# Design review: an antibody Fv against a bacterial MaoC family dehydratase

Target, a MaoC family dehydratase: MKATRIKVFSDEDIRKFAEVSGDTNAIHLDDEYAAKSRFGKRIVHGMLTASVVSAILGIDFPGLGTVYLSQSLQFKAPVFIGDQITAQVELIKYREERRIATFRTTCTNQDGVLVLDGEAVVLVPEG

Starting Fv: VH: QVQLQQSGPRLVRPSQTLSLTCAISGDSVDSEFILWSWIRQSPSRGLEWLGRTLYQDEWVNYYAVSVKSRITVNPDTSRNQFTLQLNSVTPEDTALYYCARTDQGYDRARLSFYWGQGTLVTVSS VL: QSALTQPASVSGSPGQSITISCTGTSSDVGGFNAVSWYQQHPDKAPKVLLYDVSDRPSGVSSRFSGSKSGNTASLTISGLQAEDQADYHCSSSDTNANKVFGGGTKLTVL

The predicted pose of the binder on its target:
Amino acid sequence: MKATRIKVFSDEDIRKFAEVSGDTNAIHLDDEYAAKSRFGKRIVHGMLTASVVSAILGIDFPGLGTVYLSQSLQFKAPVFIGDQITAQVELIKYREERRIATFRTTCTNQDGVLVLDGEAVVLVPEG
Amino acid sequence: QVQLQQSGPRLVRPSQTLSLTCAISGDSVDSEFILWSWIRQSPSRGLEWLGRTLYQDEWVNYYAVSVKSRITVNPDTSRNQFTLQLNSVTPEDTALYYCARTDQGYDRARLSFYWGQGTLVTVSS
Amino acid sequence: QSALTQPASVSGSPGQSITISCTGTSSDVGGFNAVSWYQQHPDKAPKVLLYDVSDRPSGVSSRFSGSKSGNTASLTISGLQAEDQADYHCSSSDTNANKVFGGGTKLTVL
Repeated sequence: MKATRIKVFSDEDIRKFAEVSGDTNAIHLDDEYAAKSRFGKRIVHGMLTASVVSAILGIDFPGLGTVYLSQSLQFKAPVFIGDQITAQVELIKYREERRIATFRTTCTNQDGVLVLDGEAVVLVPEG
Repeated sequence: QVQLQQSGPRLVRPSQTLSLTCAISGDSVDSEFILWSWIRQSPSRGLEWLGRTLYQDEWVNYYAVSVKSRITVNPDTSRNQFTLQLNSVTPEDTALYYCARTDQGYDRARLSFYWGQGTLVTVSS
Repeated sequence: QSALTQPASVSGSPGQSITISCTGTSSDVGGFNAVSWYQQHPDKAPKVLLYDVSDRPSGVSSRFSGSKSGNTASLTISGLQAEDQADYHCSSSDTNANKVFGGGTKLTVL
């Protein structure tokens, strides 16, 4: 049982996330700084990439009424502006008596490279 | 310095399996973030990506839709190489076959691209 | 029949600038920044000129530049030289984590 979303992050997305989160690190916002870094260009905030997982859980599967209890994250590779990110959630455990589901949560880029891996634990809505 | 050395037969009969090997020096086939790919080139279809393998905690393979039912790409860590197997070949599979290495890692300053020398494989009776 | 459309040939004189187009769809070229360009001289393996639309590997001349608008990527070669006479290919990742190529463009330096 799996659900996915595809997101391509723009410069505008990064700037909005920086404004909302306060993470204004130059590696995300300053082309000149990023060009001198090991990455060679600006990278998307790891937490912004992870946020697509939240959209799947809250909207698609299990969907409206889902309560996020925990999320582990490992950042496996950088994400650049213009990359295609496929976020996926896969149900790996469900305790029906408590309505607690555990999902493996991953993000892969347009070449199938894993950029984010982790687990989410959620309370599934009634009904 | 990374080098890719290809080997394998140059003539294969229809319905048989085409097998090619790409031996790696200067790198390990199980290096993380490296795409180990097979591409072929023919006058009628130009360049055609066939598939690739990638190691990230486990081996992950992707294959082109056009050959997905017939292709396997196998890494071999003990010999430091990766192979292409293409089953049930026809004359349409006659092409110049390349292996390639693409770096997708964290260190952008070391991003590199290497191709093997090419192996012309003819499929005919 | 190639997934991406390139002109079959282009020509230019030494010192001129030329542009080679690569047109795909919103599921490849237009959807994300994963276009690569390759130079191929006769009897040689392709060599990467650009990746991620406009990025140059170490050792590639700044005379080669790339851009994208909508579903069309472009390779521009400025200051055309005799040794630029070659075949040029484009590729893009697609939404299925596959790689698709253009049909190739033969550049003739006059």

The site consists mostly of target loops. The stretch from Gln110 to Leu114 meets both antibody chains. Target Arg38 to Gly40 and Lys76 to Pro78 face the heavy chain, while Val8, Lys41, Gly82 and Gln84 contact the light chain. Numbering is sequential along each chain and follows no antibody scheme.

All structures and effects on binding are computed from a model's assessment of the predicted interface, and none is measured.

## 1. Light-chain A97K

Light-chain A97K is predicted to bind better than the starting design. In CDR-L3, Ala97 only grazes target Gln110, Asp111 and Gly112. Lysine hydrogen-bonds to target Thr86, Thr108 and the Asn109 backbone, and lies against Gln110 and Gly112. Its length probably brings a donor to oxygens that alanine cannot reach. Meanwhile, the salt bridge to target Asp111 passes from light-chain Lys99 to heavy-chain Arg52. This mutant becomes the running best.

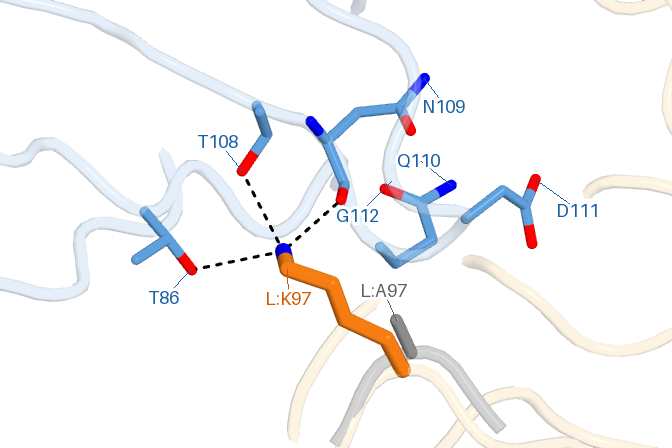
Light-chain A97K, with the old side chain gray, the new one orange, and target Thr86 and Thr108 to Gly112 blue. Here and below, any dashes link polar atoms that lie close in one sampled model; a bond that most other predictions lack is treated as absent in the text.

## 2. Light-chain F32M

With light-chain F32M, predicted affinity is higher. This CDR-L1 residue keeps its packing against target Gln84 and Gln110 but leaves Val8, and heavy-chain Arg52 loses its salt bridge. These losses do not explain the gain, though flexible methionine may fit the glutamines more easily than a rigid ring. F32M joins A97K in the running best.

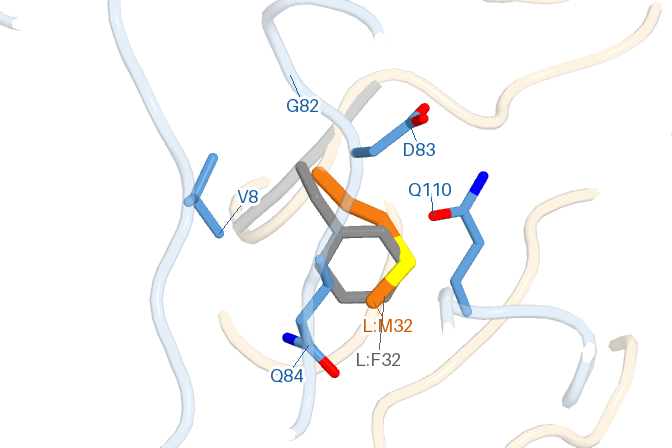
Light-chain F32M beside target Val8, Gln84 and Gln110.

## 3. Heavy-chain R52L

Heavy-chain R52L is computed to be unfavorable. Arg52, in CDR-H2, rests against target Asp111 and hydrogen-bonds to its backbone, whereas leucine hardly reaches it. Losing a long, positive donor beside an acidic residue is the likely cost, and arginine stays.

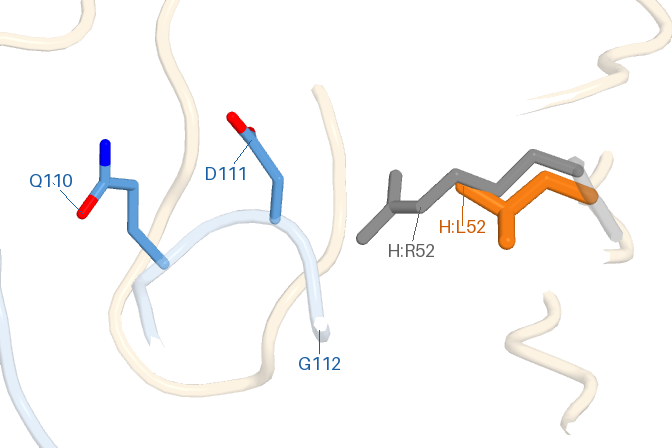
Heavy-chain R52L with target Gln110, Asp111 and Gly112.

## 4. Heavy-chain Y106R and light-chain N33S

When heavy-chain Y106R is paired with light-chain N33S, the modelled interaction gets weaker. In the running best, Tyr106 of CDR-H3 packs against target Phe39 and Lys76 to Pro78, and hydrogen-bonds to the Phe75 and Lys76 backbone. Arginine retains only Pro78. In CDR-L1, serine loses the backbone hydrogen bond that Asn33 makes with target Gly82, and neighboring Met32 loses its packing. Either substitution could be responsible, and neither is kept.

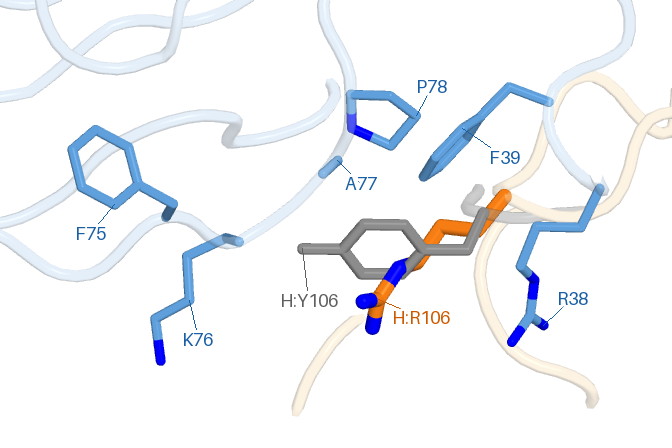
Heavy-chain Y106R near target Arg38, Phe39 and Phe75 to Pro78.

## 5. Light-chain M32T and N33Y

Together, light-chain M32T and N33Y leave predicted affinity about the same. Thr32 trades packing against target Gln84 and Gln110 for a hydrogen bond to the Gly82 backbone. Tyr33 preserves the main-chain bond to target Gly82, so that contact does not appear to require asparagine. The running best is unchanged.

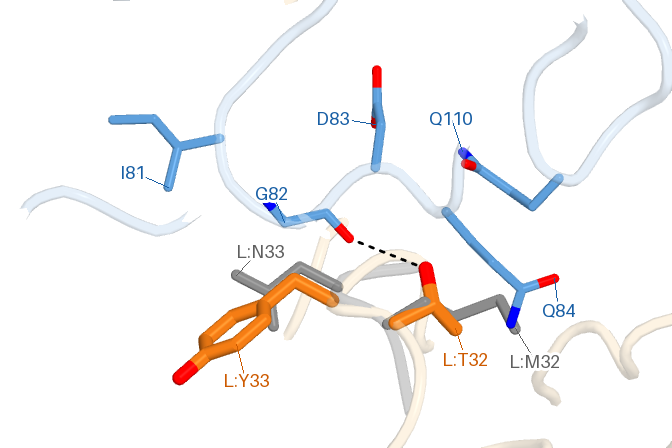
Light-chain M32T and N33Y with target Ile81 to Gln84 and Gln110.

## 6. Heavy-chain A109F

Heavy-chain A109F is predicted to be harmless, with no clear benefit. Ala109, in CDR-H3, has no stable contact with the target, and phenylalanine merely brushes target Ser37. The position seems too peripheral for the ring to add much, and alanine remains.

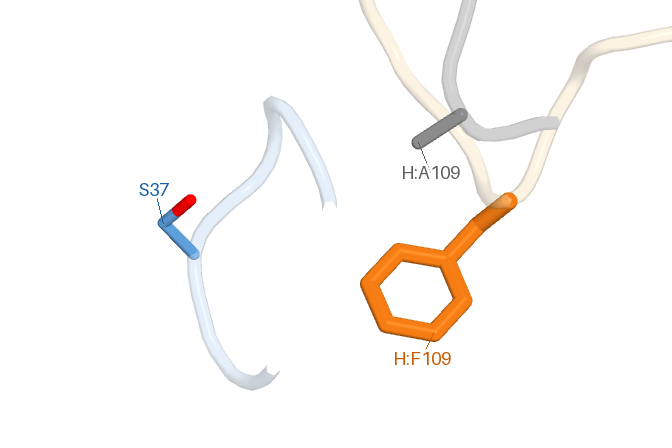
Heavy-chain A109F near target Ser37, with the old binder superimposed on the new pose.

## 7. Heavy-chain L54T and light-chain D52E

The mutant carrying heavy-chain L54T and light-chain D52E is predicted to bind worse. In CDR-H2, threonine loses leucine's faint contact with target Asp111 and Gly112. In CDR-L2, glutamate keeps the salt bridge to target Lys41 but brings its charge near target Asp83. Repulsion may contribute, although the two substitutions are not separated here. Both are dropped.

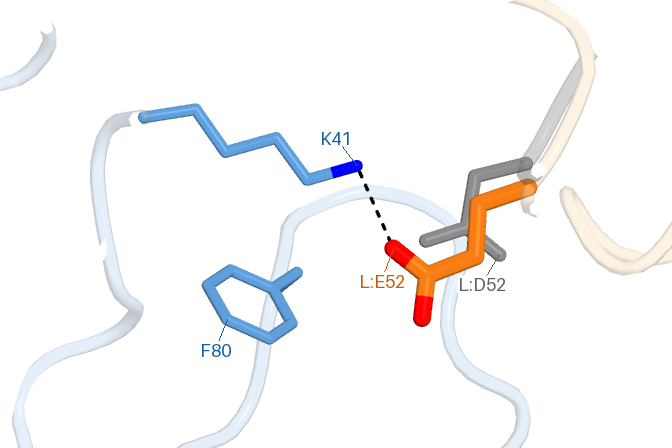
Light-chain D52E with target Lys41 and Phe80.

## 8. Light-chain K97H

Predicted affinity is lower with light-chain K97H. Histidine hydrogen-bonds to the backbone of target Asn109 and Gln110 but misses Thr86 and Thr108. This suggests that lysine's reach to the threonines, and perhaps its charge, matters beyond simple polarity. Lys97 is retained.

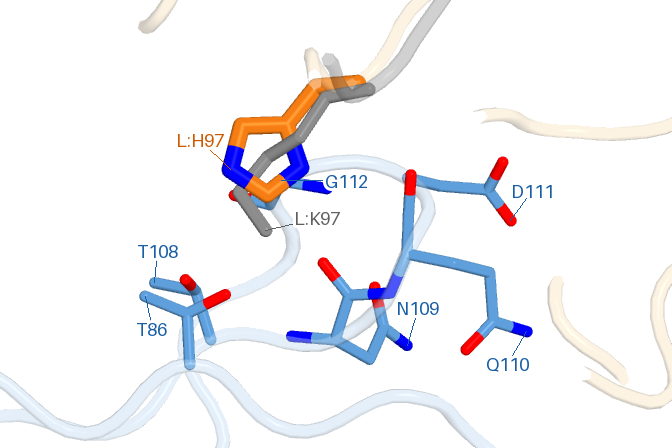
Light-chain K97H beside target Thr86 and Thr108 to Gly112.

## 9. Heavy-chain L54N

Heavy-chain L54N is predicted to be harmful. Leucine's marginal contact with target Asp111 and Gly112 disappears, and heavy-chain Arg52 stops packing against Asp111. Such small changes explain the result only partly. Leucine, which stays, may help to support CDR-H2.

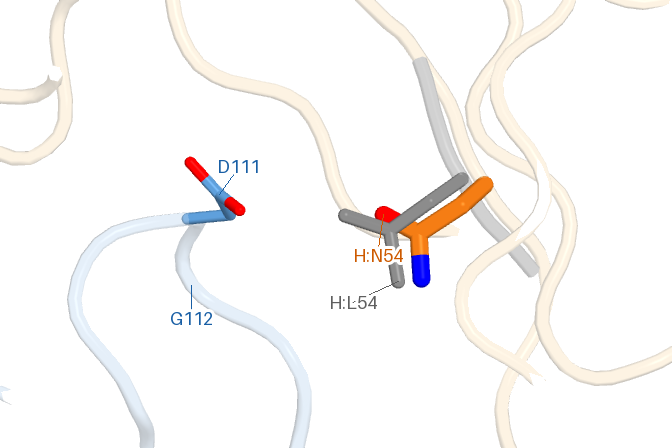
Heavy-chain L54N near target Asp111 and Gly112.

## 10. Heavy-chain L54N and light-chain M32S

Combining heavy-chain L54N with light-chain M32S is computed to be unfavorable. Asn54 again sits clear of the target. Ser32, like methionine, contacts target Gln84 and Gln110, and light-chain Gly31 gains a backbone hydrogen bond to Gln84. Because L54N alone lowers predicted affinity, serine need not be the cause. Neither substitution is carried forward.

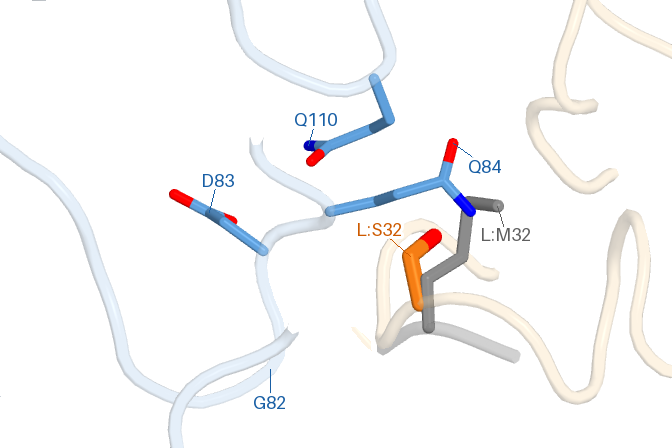
Light-chain M32S with target Gly82 to Gln84 and Gln110.

## 11. Heavy-chain Y106E and light-chain K97S

With heavy-chain Y106E and light-chain K97S, the modelled interaction gets much weaker. Glu106 gives up tyrosine's packing and hydrogen bonds, only skimming target Arg38, Phe39 and Pro78. Ser97 contacts target Asp111 and the Gln110 backbone but falls short of the threonines. Disturbing both patches at once may explain the size of the drop, and the pair is discarded.

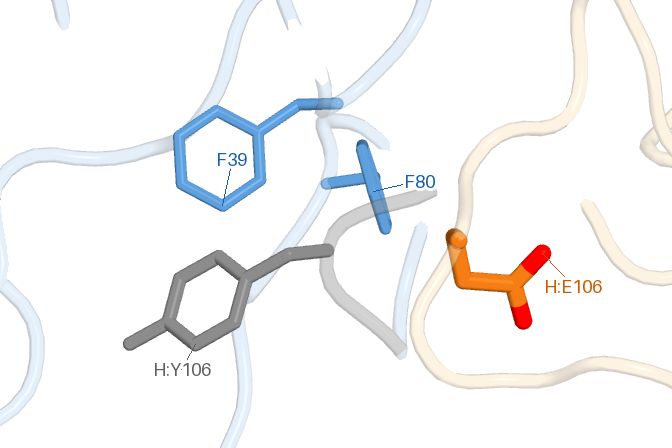
Heavy-chain Y106E near target Phe39 and Phe80, with the old binder superimposed on the new pose.

## 12. Heavy-chain D57T and Y106A

Heavy-chain D57T with Y106A is predicted to bind about as well as the running best. Thr57, in CDR-H2, loses the salt bridge to target Lys76, and Ala106 touches only target Pro78. New contacts may compensate: heavy-chain Arg52 pairs with target Asp111, and heavy-chain Arg108 meets target Phe39. Tyrosine appears dispensable in this setting, so its removal alone may not explain mutants 4 and 11. The pair is not adopted.

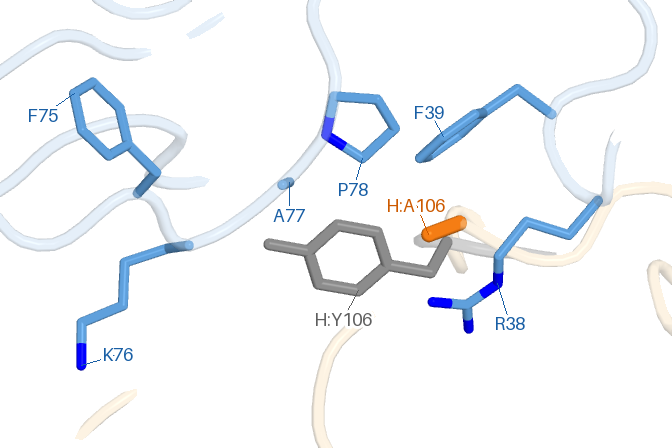
Heavy-chain Y106A with target Arg38, Phe39 and Phe75 to Pro78.

## 13. Heavy-chain Q56I and light-chain K97N

For heavy-chain Q56I plus light-chain K97N, predicted affinity is far lower. In the running best, Gln56 of CDR-H2 hydrogen-bonds to the target Leu114 backbone, and Lys97 reaches the target threonines. Isoleucine's side chain cannot hydrogen-bond, and asparagine is probably too short. The mutant cannot be placed reliably on the target, however, so its contacts are unknown. Neither substitution is kept.

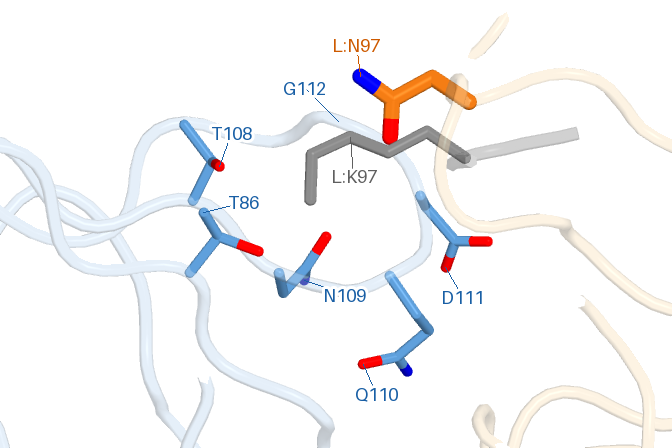
Light-chain K97N with target Thr86 and Thr108 to Gly112.

## 14. Heavy-chain D57E and Q104K

Heavy-chain D57E and Q104K are jointly computed to be favorable. Glu57 preserves the salt bridge to target Lys76. In CDR-H3, Lys104 replaces glutamine's hydrogen bond to target Asp111 with a salt bridge and gives up contact with Val113. Heavy-chain Phe33 shifts from target Lys76 and Ala77 to Val113. Light-chain Thr95 gains a hydrogen bond to target Gln84, while light-chain Ser93 loses its bond to Asp111. The new charge pair plausibly helps, but neither substitution is tested alone. Both enter the running best.

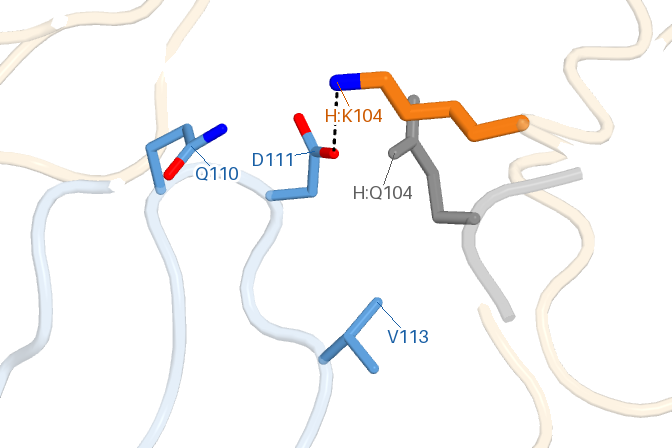
Heavy-chain Q104K beside target Gln110, Asp111 and Val113.

## 15. Heavy-chain Q56M

Heavy-chain Q56M is predicted to bind worse. Methionine lies against target Val113 and Leu114 but lacks glutamine's hydrogen bond to the Leu114 backbone. Light-chain Thr95 also loses its bond to target Gln84. Nonpolar packing seems a poor replacement for the polar contact, so Gln56 stays.

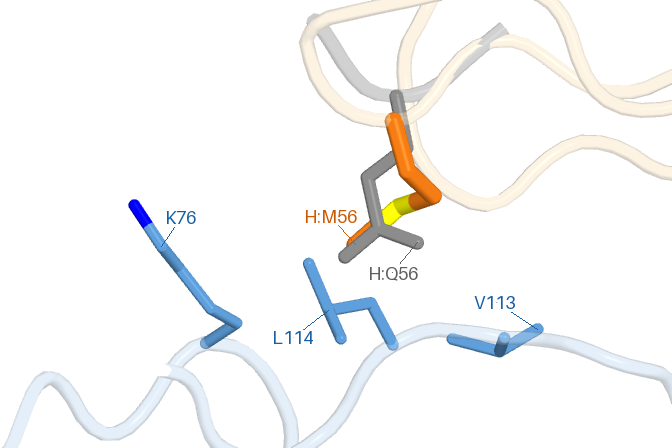
Heavy-chain Q56M with target Lys76, Val113 and Leu114.

## The final design

The best design overall is mutant 14, which carries light-chain A97K and F32M with heavy-chain D57E and Q104K. It is predicted to bind far better than the starting Fv, and its interface is modelled with confidence.

Final Fv: VH: QVQLQQSGPRLVRPSQTLSLTCAISGDSVDSEFILWSWIRQSPSRGLEWLGRTLYQEEWVNYYAVSVKSRITVNPDTSRNQFTLQLNSVTPEDTALYYCARTDKGYDRARLSFYWGQGTLVTVSS VL: QSALTQPASVSGSPGQSITISCTGTSSDVGGMNAVSWYQQHPDKAPKVLLYDVSDRPSGVSSRFSGSKSGNTASLTISGLQAEDQADYHCSSSDTNKNKVFGGGTKLTVL

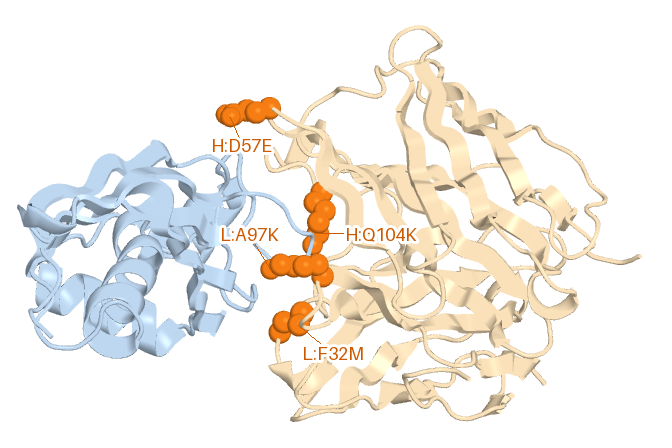
The final complex, with the target pale blue, the binder pale orange and the substituted side chains as orange spheres.

## What this target wants from a binder

The predictions favor long, positive hydrogen-bond donors around the target's Asn109 to Gly112 loop. Single substitutions support light-chain Lys97, which reaches target Thr86 and Thr108, and heavy-chain Arg52, which holds the Asp111 backbone. Heavy-chain Lys104 opposite target Asp111 and heavy-chain Glu57 opposite target Lys76 are supported only as a pair.

Nearby, the predictions prefer heavy-chain Gln56 as a polar partner for the target Leu114 backbone, leucine at heavy-chain 54, and methionine over phenylalanine at light-chain 32. The best design also keeps light-chain Asp52 and Asp55 against target Lys41, and the light-chain Asn33 backbone against target Gly82. Heavy-chain Arg108 holds the target backbone around Arg38, though its importance is untested.

The predictions argue against shortening light-chain Lys97, making heavy-chain 52 or 56 nonpolar, or placing a small polar residue at heavy-chain 54. A charge at heavy-chain 106 and a longer acid at light-chain 52 also deserve caution, but that evidence comes only from double mutants.